User: The target is a STAS domain-containing protein from Mycobacteriaceae: MSSARYSVTTEAHADYIVLTLAGVIDMASAPHVADEVGAALRNRPPLLIFDLSAVTFLATTGMSILIEAHRRCHELSLDCRVVAHGRVTLRPMQQLGIDHMFHLYDSIELAVSDRGDPTET

The starting antibody Fv, numbered sequentially along each chain, is: VH: EVQLQQSGPELEKPGASVKISCMASGYTFPLALMNWVKQSNGKSLEWIGNIIPNFGITRYNQKFKDKATLTVDKSSSTAYMQLKSLTSEDSAVYYCARLGYDDDTEQPKEYWGQGTSVTVSS VL: DIVMTQSPATLSVTPGDRVSLSCRASQSIGDYLHWYQQKSHESPRLLIKYDVYFGIPSRFSGSGSGSDFTLSINSVEPEDVGVYYCQNDTKKGITFGSGTKLEIK

Computed backbone of the complex, before any changes:
């Protein structure tokens, strides 16, 4: 009964939500990830954080979910942050050139504590 | 095999607009950006901007934000760049470029169009 | 904006020479640095993007991080003639260096 291939965990806090993704994020897991993103956005948290630290493979369908989430957050005036590092998540996005659209952080601690203004400029 | 075929040379007067096309054939990665680059006098390279074809999401070099407009027609697999209010400083060769997959080496490869020469008469 | 300074502007060499092409960023760019080659009358060709090599001869290598980067060719061949550009690729934007022209004596 293990879903050892992937997981999506939602942690709700007073003024932000963390979506923690783990394992293989591809076409098979994408519908569940997209559903959890939709559910999180219905709460309109001022800050939504994707933690990809435990992702072992990030396919383009997973990247497309992040792009759509970022676009939705922008439309709703919500801050969207992504924790990604290393050769599994960050480097593939860099090679495609899409990393620059995201607010990227090396750790969940940095993503939570950043007091920067995401709407500057 | 991936190919990026650009439209032919343009000769325009100051103040006119021009629209350069870049048609992709063969396989390219779905999220790979289409980049546009200006080369002046066969030397200086300047990044103009890029677009994610599947989403139409654009990013521009601030220098070109009011000069260039990037669009995509997904049905024809063609990216476009429109340059407006042409001046002699816009005379250059313009390239499109995108990451694709090279079947021969079985590895990613960045493909470039052949370039489009734009000449703005003084 | 980040300014990319390349030196020398022109490098005249003999086949078999080992050469180093320098690229300096005006501020630290980490490893967001790419290398291109452009031969006469051709489109630019991506050589190295971050730490990934794009089907180029093993005599080419990229090194450096932060603000000082080097493209090395350990035995130049006549086919290596062309202009070499470095490019930064950061959230602040993408800028190219002015290029180093490699030519054979």
């Amino acid at each position: 009964m293990s879903s050892a291939r992937y997981s999506v965990t939602t942690e709700a806090h007073a003024d932000y939500i963390v979506l923690t993704l783990a394992g293989v994020i591809d076409m098979a897991s994408a519908p569940h990830v997209a559903d959890e993103v939709g559910a999180a956005l219905r709460n309109r948290p001022p800050l939504l954080i994707f933690d990809l630290s435990a992702v072992t493979f990030l396919a383009t369908t997973g990247m497309s979910i992040l792009i759509e989430a970022h676009r939705r957050c922008h439309e709703l005036s919500l801050d969207c942050r992504v924790v990604a590092h290393g050769r599994v998540t960050l480097r593939p996005m860099q090679q495609l050139g899409i990393d620059h659209m995201f607010h990227l952080y090396d750790s969940i601690e940095l993503a939570v504590s950043d007091r920067g203004d995401p709407t500057e400029t | 095999e991936v190919q990026l075929q650009q439209s032919g040379p343009e000769l325009e007067k100051p103040g006119a607009s021009v629209k350069i096309s870049c048609m992709a054939s063969g396989y390219t990665f779905p999220l790979a950006l289409m980049n546009w680059v200006k080369q002046s006098n066969g030397k200086s390279l300047e990044w103009i901007g890029n677009i994610i074809p599947n989403f139409g999401i654009t990013r521009y070099n601030q220098k070109f934000k009011d000069k260039a407009t990037l669009t995509v027609d997904k049905s024809s697999s063609t990216a476009y760049m429109q340059l407006k209010s042409l001046t002699s400083e816009d005379s250059a060769v313009y390239y499109c470029a995108r990451l694709g997959y090279d079947d021969d080496t079985e590895q990613p490869k960045e493909y470039w169009g052949q370039g489009t020469s734009v000449t703005v008469s003084s | 904006d980040i300014v990319m300074t390349q030196s020398p502007a022109t490098l005249s060499v003999t086949p078999g020479d080992r050469v180093s092409l320098s690229c300096r960023a005006s501020q630290s760019i980490g490893d967001y640095l790419h290398w291109y080659q452009q031969k006469s009358h051709e489109s630019p060709r991506l050589l190295i993007k971050y730490d990934v090599y794009f089907g180029i001869p093993s005599r080419f290598s990229g090194s450096g991080s932060g603000s000082d980067f080097t493209l090395s060719i350990n035995s130049v061949e006549p086919e290596d003639v062309g202009v070499y550009y470095c490019q930064n690729d950061t959230k602040k934007g993408i800028t190219f260096g002015s290029g180093t022209k490699l030519e054979i004596k």

Expert: Every structure and effect on binding here is a computational prediction, not a measurement.

User: Heavy L31 touches target T60, M63 and I67, light Y32 touches target Q94 and H100, and light Y50 touches target R91 and Q94. Would heavy L31->I with light Y32->L and Y50->E be an upgrade?

Expert: No, a predicted downgrade. Heavy I31 gains contacts and light E50 pairs with target R91, but light L32 disengages and light D31 loses its R91 salt bridge. The light-chain losses probably outweigh the gains.

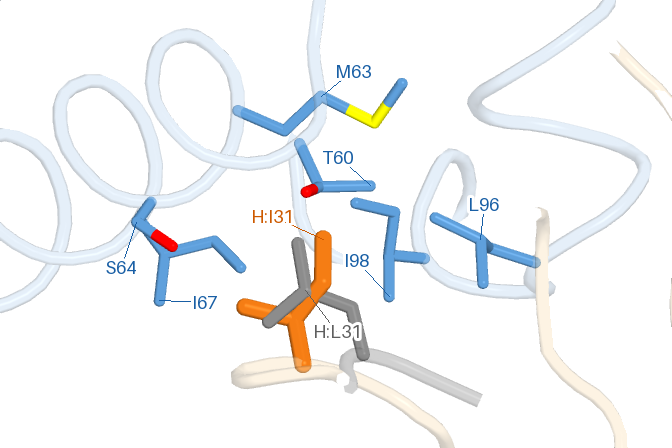
Heavy L31->I is shown near target T60, M63, S64, I67 and L96, with the old side chain gray, the new orange and the target blue. These views use one predicted model apiece and draw its polar contacts as dashes; the text follows the consensus of the predictions, so the two can differ.

User: Does heavy L31->I alone, at that same patch, impair binding?

Expert: No, it improves predicted binding and becomes the reference. Isoleucine keeps leucine's partners and adds target S64 and L96, suggesting a closer fit to this largely nonpolar helical surface.

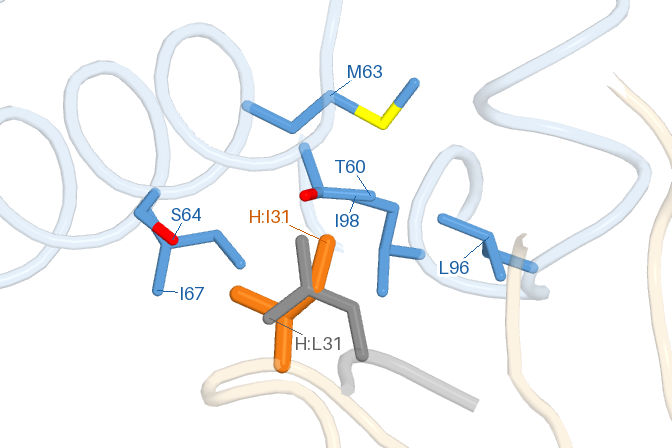
Heavy L31->I is shown with target T60, M63, S64, I67 and L96.

User: Heavy I31 covers that patch, heavy E106 has no stable partner, and light Y50 meets target R91, Q94 and Q95. Are heavy I31->Q and E106->W with light Y50->T likely to reinforce the interaction?

Expert: No, it is predicted to be badly undermined. The mutant cannot be placed reliably, so lost hydrophobic and aromatic packing is only a guess at the cause.

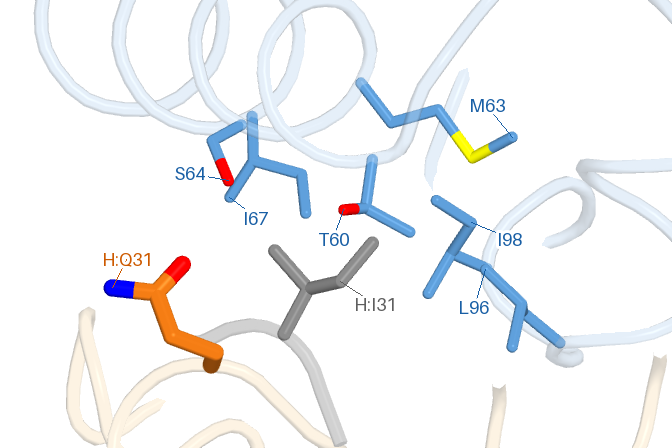
Heavy I31->Q is overlaid on the reference pose near target M63, I67 and L96.

User: Heavy F29 grazes target T60, heavy L99 grazes target Q95 and L96, and light Y32 contacts target Q94 and H100. What is your verdict on heavy F29->Y and L99->D with light Y32->D?

Expert: A large predicted hindrance, with no dependable binding geometry. Two new carboxylates may be costly to bury, though no single mutation can be blamed.

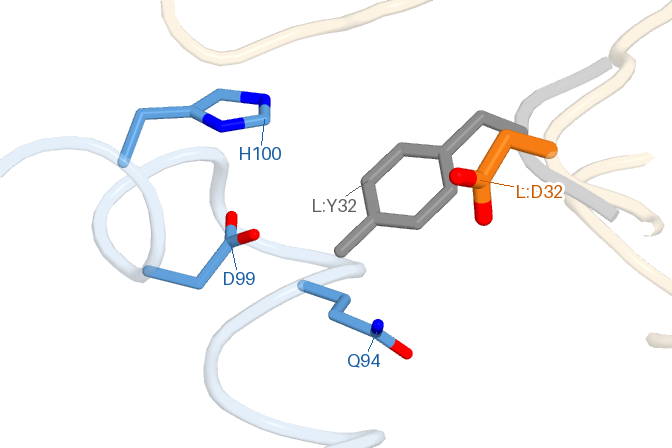
Light Y32->D is overlaid on the reference pose near target Q94, D99 and H100.

User: Heavy P108 only brushes target Q95. Is binding increased, decreased or unchanged by heavy P108->S?

Expert: Greatly increased in the prediction, making this the reference. Serine packs against target Q95 and hydrogen-bonds to it, while heavy L33 and L99 settle onto target L96 and heavy Y101 onto target M63. Removing proline's rigidity may let CDR-H3 seat better, despite a few lost light-chain contacts.

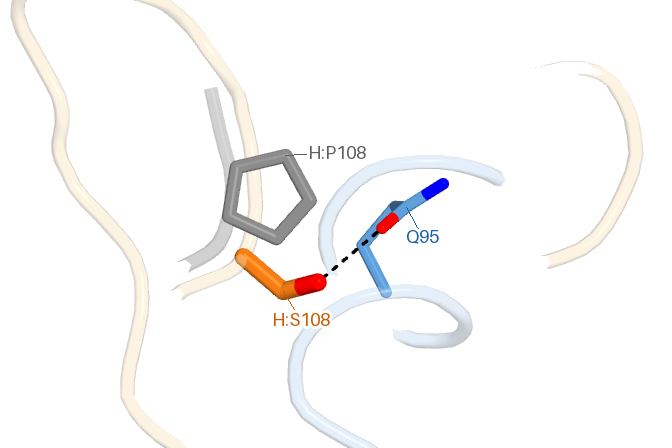
Heavy P108->S is shown beside target Q95.

User: Light Y32 hydrogen-bonds to target Q94 and D99 and rests against Q94 and H100. Suppose someone swaps in light Y32->F. Is that an upgrade?

Expert: No, a modelled downgrade. Phenylalanine holds no lasting contact, and light K91 stops packing against target H100. The missing hydroxyl probably anchors the ring at this polar patch.

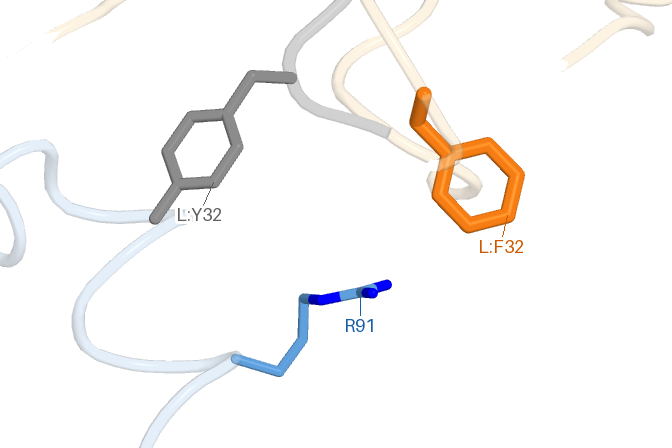
Light Y32->F is shown near target R91, with the reference laid onto the mutant's pose.

User: Heavy Y101 lies against target T60, M63, P92, Q95 and L96. Light K49 bonds to target Q95's backbone, and light F54 skims that residue. Does heavy Y101->L with light K49->S and F54->L impair binding?

Expert: Yes, predicted binding is severely impaired, and no trustworthy pose emerges. Losing tyrosine's broad footprint is a plausible cause, but the mutations are not separated.

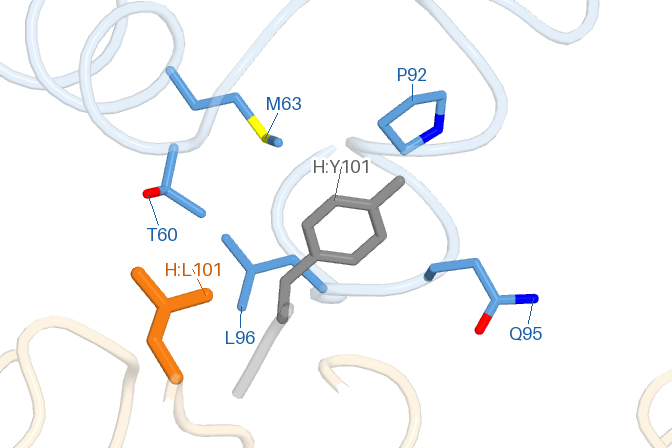
Heavy Y101->L is overlaid on the reference pose among target T60, M63, P92, Q95 and L96.

User: Heavy L99, in CDR-H3, sits on target L96. Is heavy L99->E likely to reinforce the interaction?

Expert: No, it is expected to undermine it. Glutamate only grazes target Q95 and L96, and light Y32 loses its bond to target D99, although other light-chain contacts return. A charge probably suits this nonpolar spot poorly.

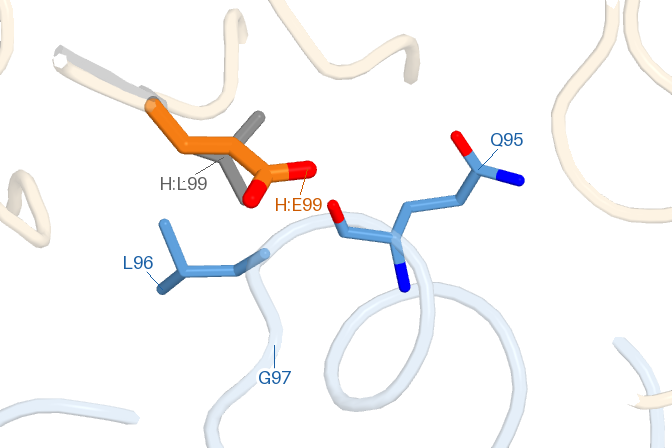
Heavy L99->E is shown with target Q95, L96 and G97.

User: Heavy I31, in CDR-H1, now touches target M63, S64, I67 and L96. Is heavy I31->S a help, a hindrance or neither?

Expert: A major hindrance to computed binding. Serine hydrogen-bonds to target S64 but gives up M63, I67 and L96. That bond apparently cannot replace the hydrophobic packing.

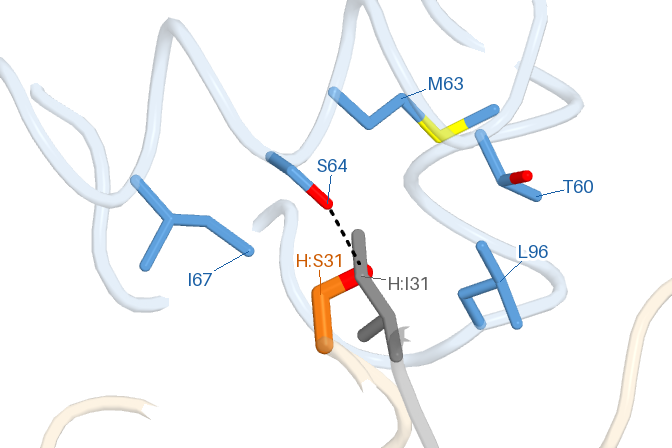
Heavy I31->S is shown with target M63, S64, I67 and L96.

User: Heavy I31 has those same partners, while heavy P53 and N54 in CDR-H2 have no consistent ones. How would you classify heavy I31->L, P53->T and N54->D together?

Expert: Predicted binding is increased, and all three enter the reference. Leucine covers target T60, M63, I67 and L96, while heavy T53 and D54 stay unengaged. The contacts do not explain the gain. Since isoleucine beats leucine in the starting background, an indirect effect on loop shape is possible.

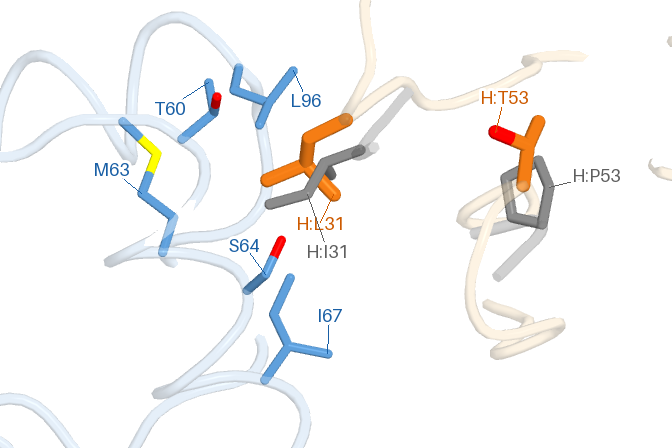
Heavy I31->L and P53->T are shown with target T60, M63, I67 and L96.

User: Light D51, in CDR-L2, forms a salt bridge with target R87. Would light D51->L be an upgrade?

Expert: No, more of a wash as modelled, so the reference stays. That bridge disappears, as do the contacts of light D31 and Y50 with target R91. These arginines seem to contribute little, perhaps because water competes for them.

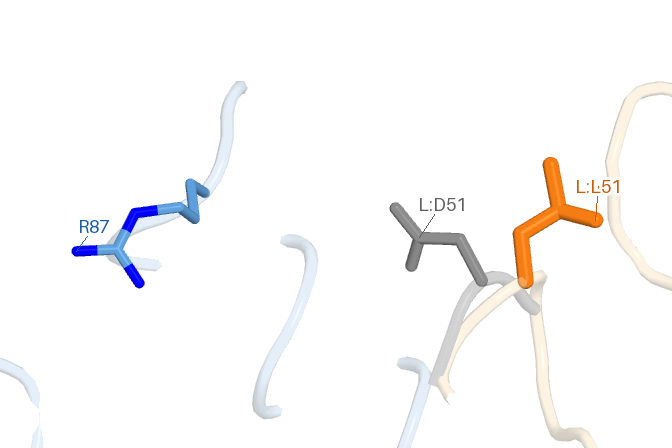
Light D51->L is shown beside target R87.

User: Heavy L99 rests on target L96, which heavy G100 brushes. Heavy D103 touches target A59 and hydrogen-bonds to T60. Do heavy L99->I, G100->Y and D103->E impair binding?

Expert: No, predicted binding is left intact, and the reference is kept. Isoleucine retains target L96, tyrosine hardly engages it, and glutamate keeps the bond to T60's backbone while reaching target F57. The two conservative swaps probably preserve the chemistry that matters.

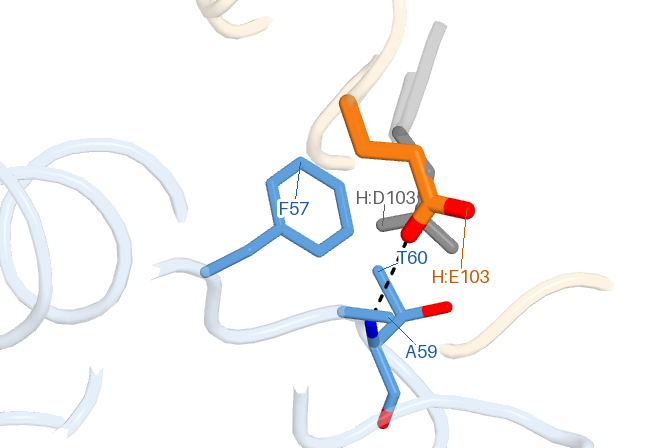
Heavy D103->E is shown with target F57, A59 and T60.

User: Heavy A32 and T53 lack stable contacts, while light Y32 engages target Q94, D99 and H100. Are heavy A32->S and T53->L with light Y32->R likely to reinforce the interaction?

Expert: No, it is expected to stay much as it is, and none is carried forward. Arginine forms a salt bridge with target D99, which may compensate for tyrosine's lost contacts.

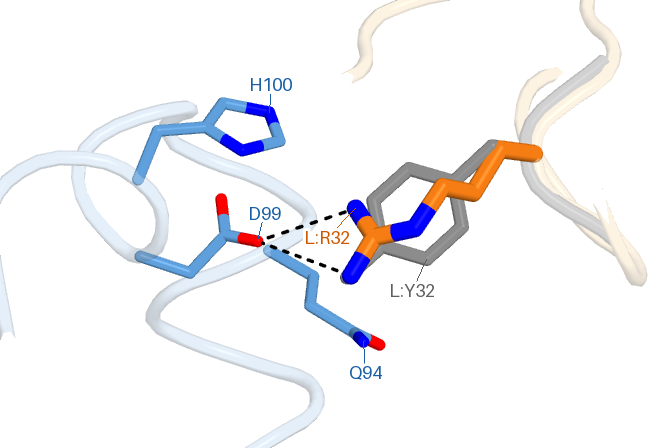
Light Y32->R is shown with target Q94, D99 and H100.

User: Heavy D104 has no regular partner, heavy S108 bonds to target Q95, and light K91 contacts target H100 and the F102 backbone. What is your verdict on heavy D104->E and S108->V with light K91->P?

Expert: Neither help nor hindrance in the prediction, so the reference holds. Heavy E104 stays free, light P91 merely skims target H100, and heavy V108 packs against target Q95 and L96 without serine's hydrogen bond. Escaping proline at heavy 108 may therefore matter more than that bond.

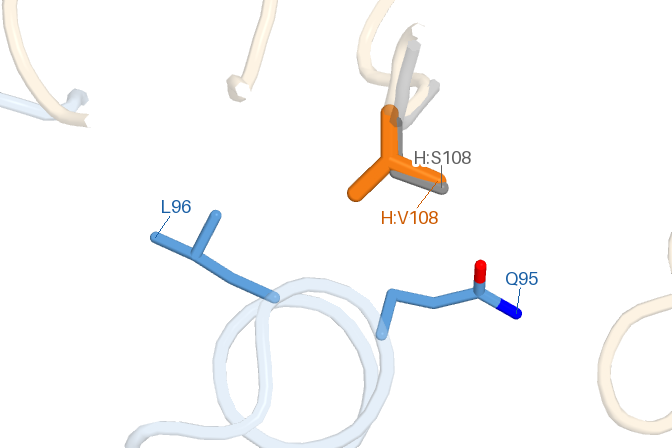
Heavy S108->V is shown with target Q95 and L96.

User: Which design is best overall, and what does this target want?

Expert: The best carries heavy P53->T, N54->D and P108->S, with heavy 31 back at leucine, and is predicted to bind far better than the start: VH: EVQLQQSGPELEKPGASVKISCMASGYTFPLALMNWVKQSNGKSLEWIGNIITDFGITRYNQKFKDKATLTVDKSSSTAYMQLKSLTSEDSAVYYCARLGYDDDTEQSKEYWGQGTSVTVSS VL: DIVMTQSPATLSVTPGDRVSLSCRASQSIGDYLHWYQQKSHESPRLLIKYDVYFGIPSRFSGSGSGSDFTLSINSVEPEDVGVYYCQNDTKKGITFGSGTKLEIK

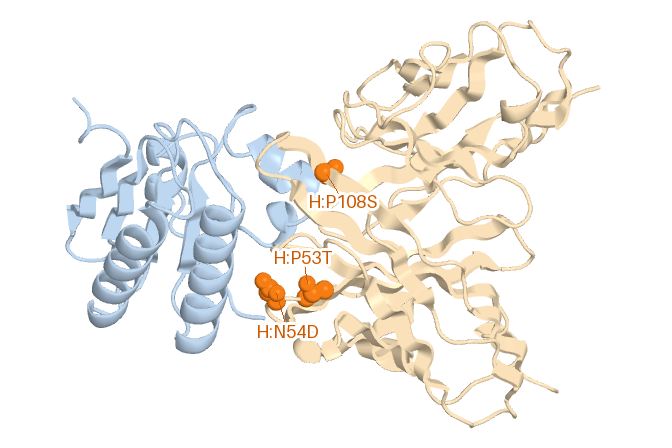
The final complex is shown with the target pale blue, the binder pale orange and side chains differing from the start as orange spheres.

The predictions favor hydrophobic cover over target M63, I67 and L96: leucine or isoleucine at heavy 31 and 99, and probably the broad ring of heavy Y101. Beside target Q95, they favor serine over proline at heavy 108, with valine tolerated in combination. At light 32, they favor a long side chain able to donate hydrogen bonds toward target Q94 or D99, meaning tyrosine or possibly arginine. Salt bridges to target R87 and R91 appear dispensable.

They disfavor polar replacements at heavy 31, acids at heavy 99 and purely nonpolar residues at light 32. Aspartate at light 32 is also suspect, though that evidence comes only from a combined mutant.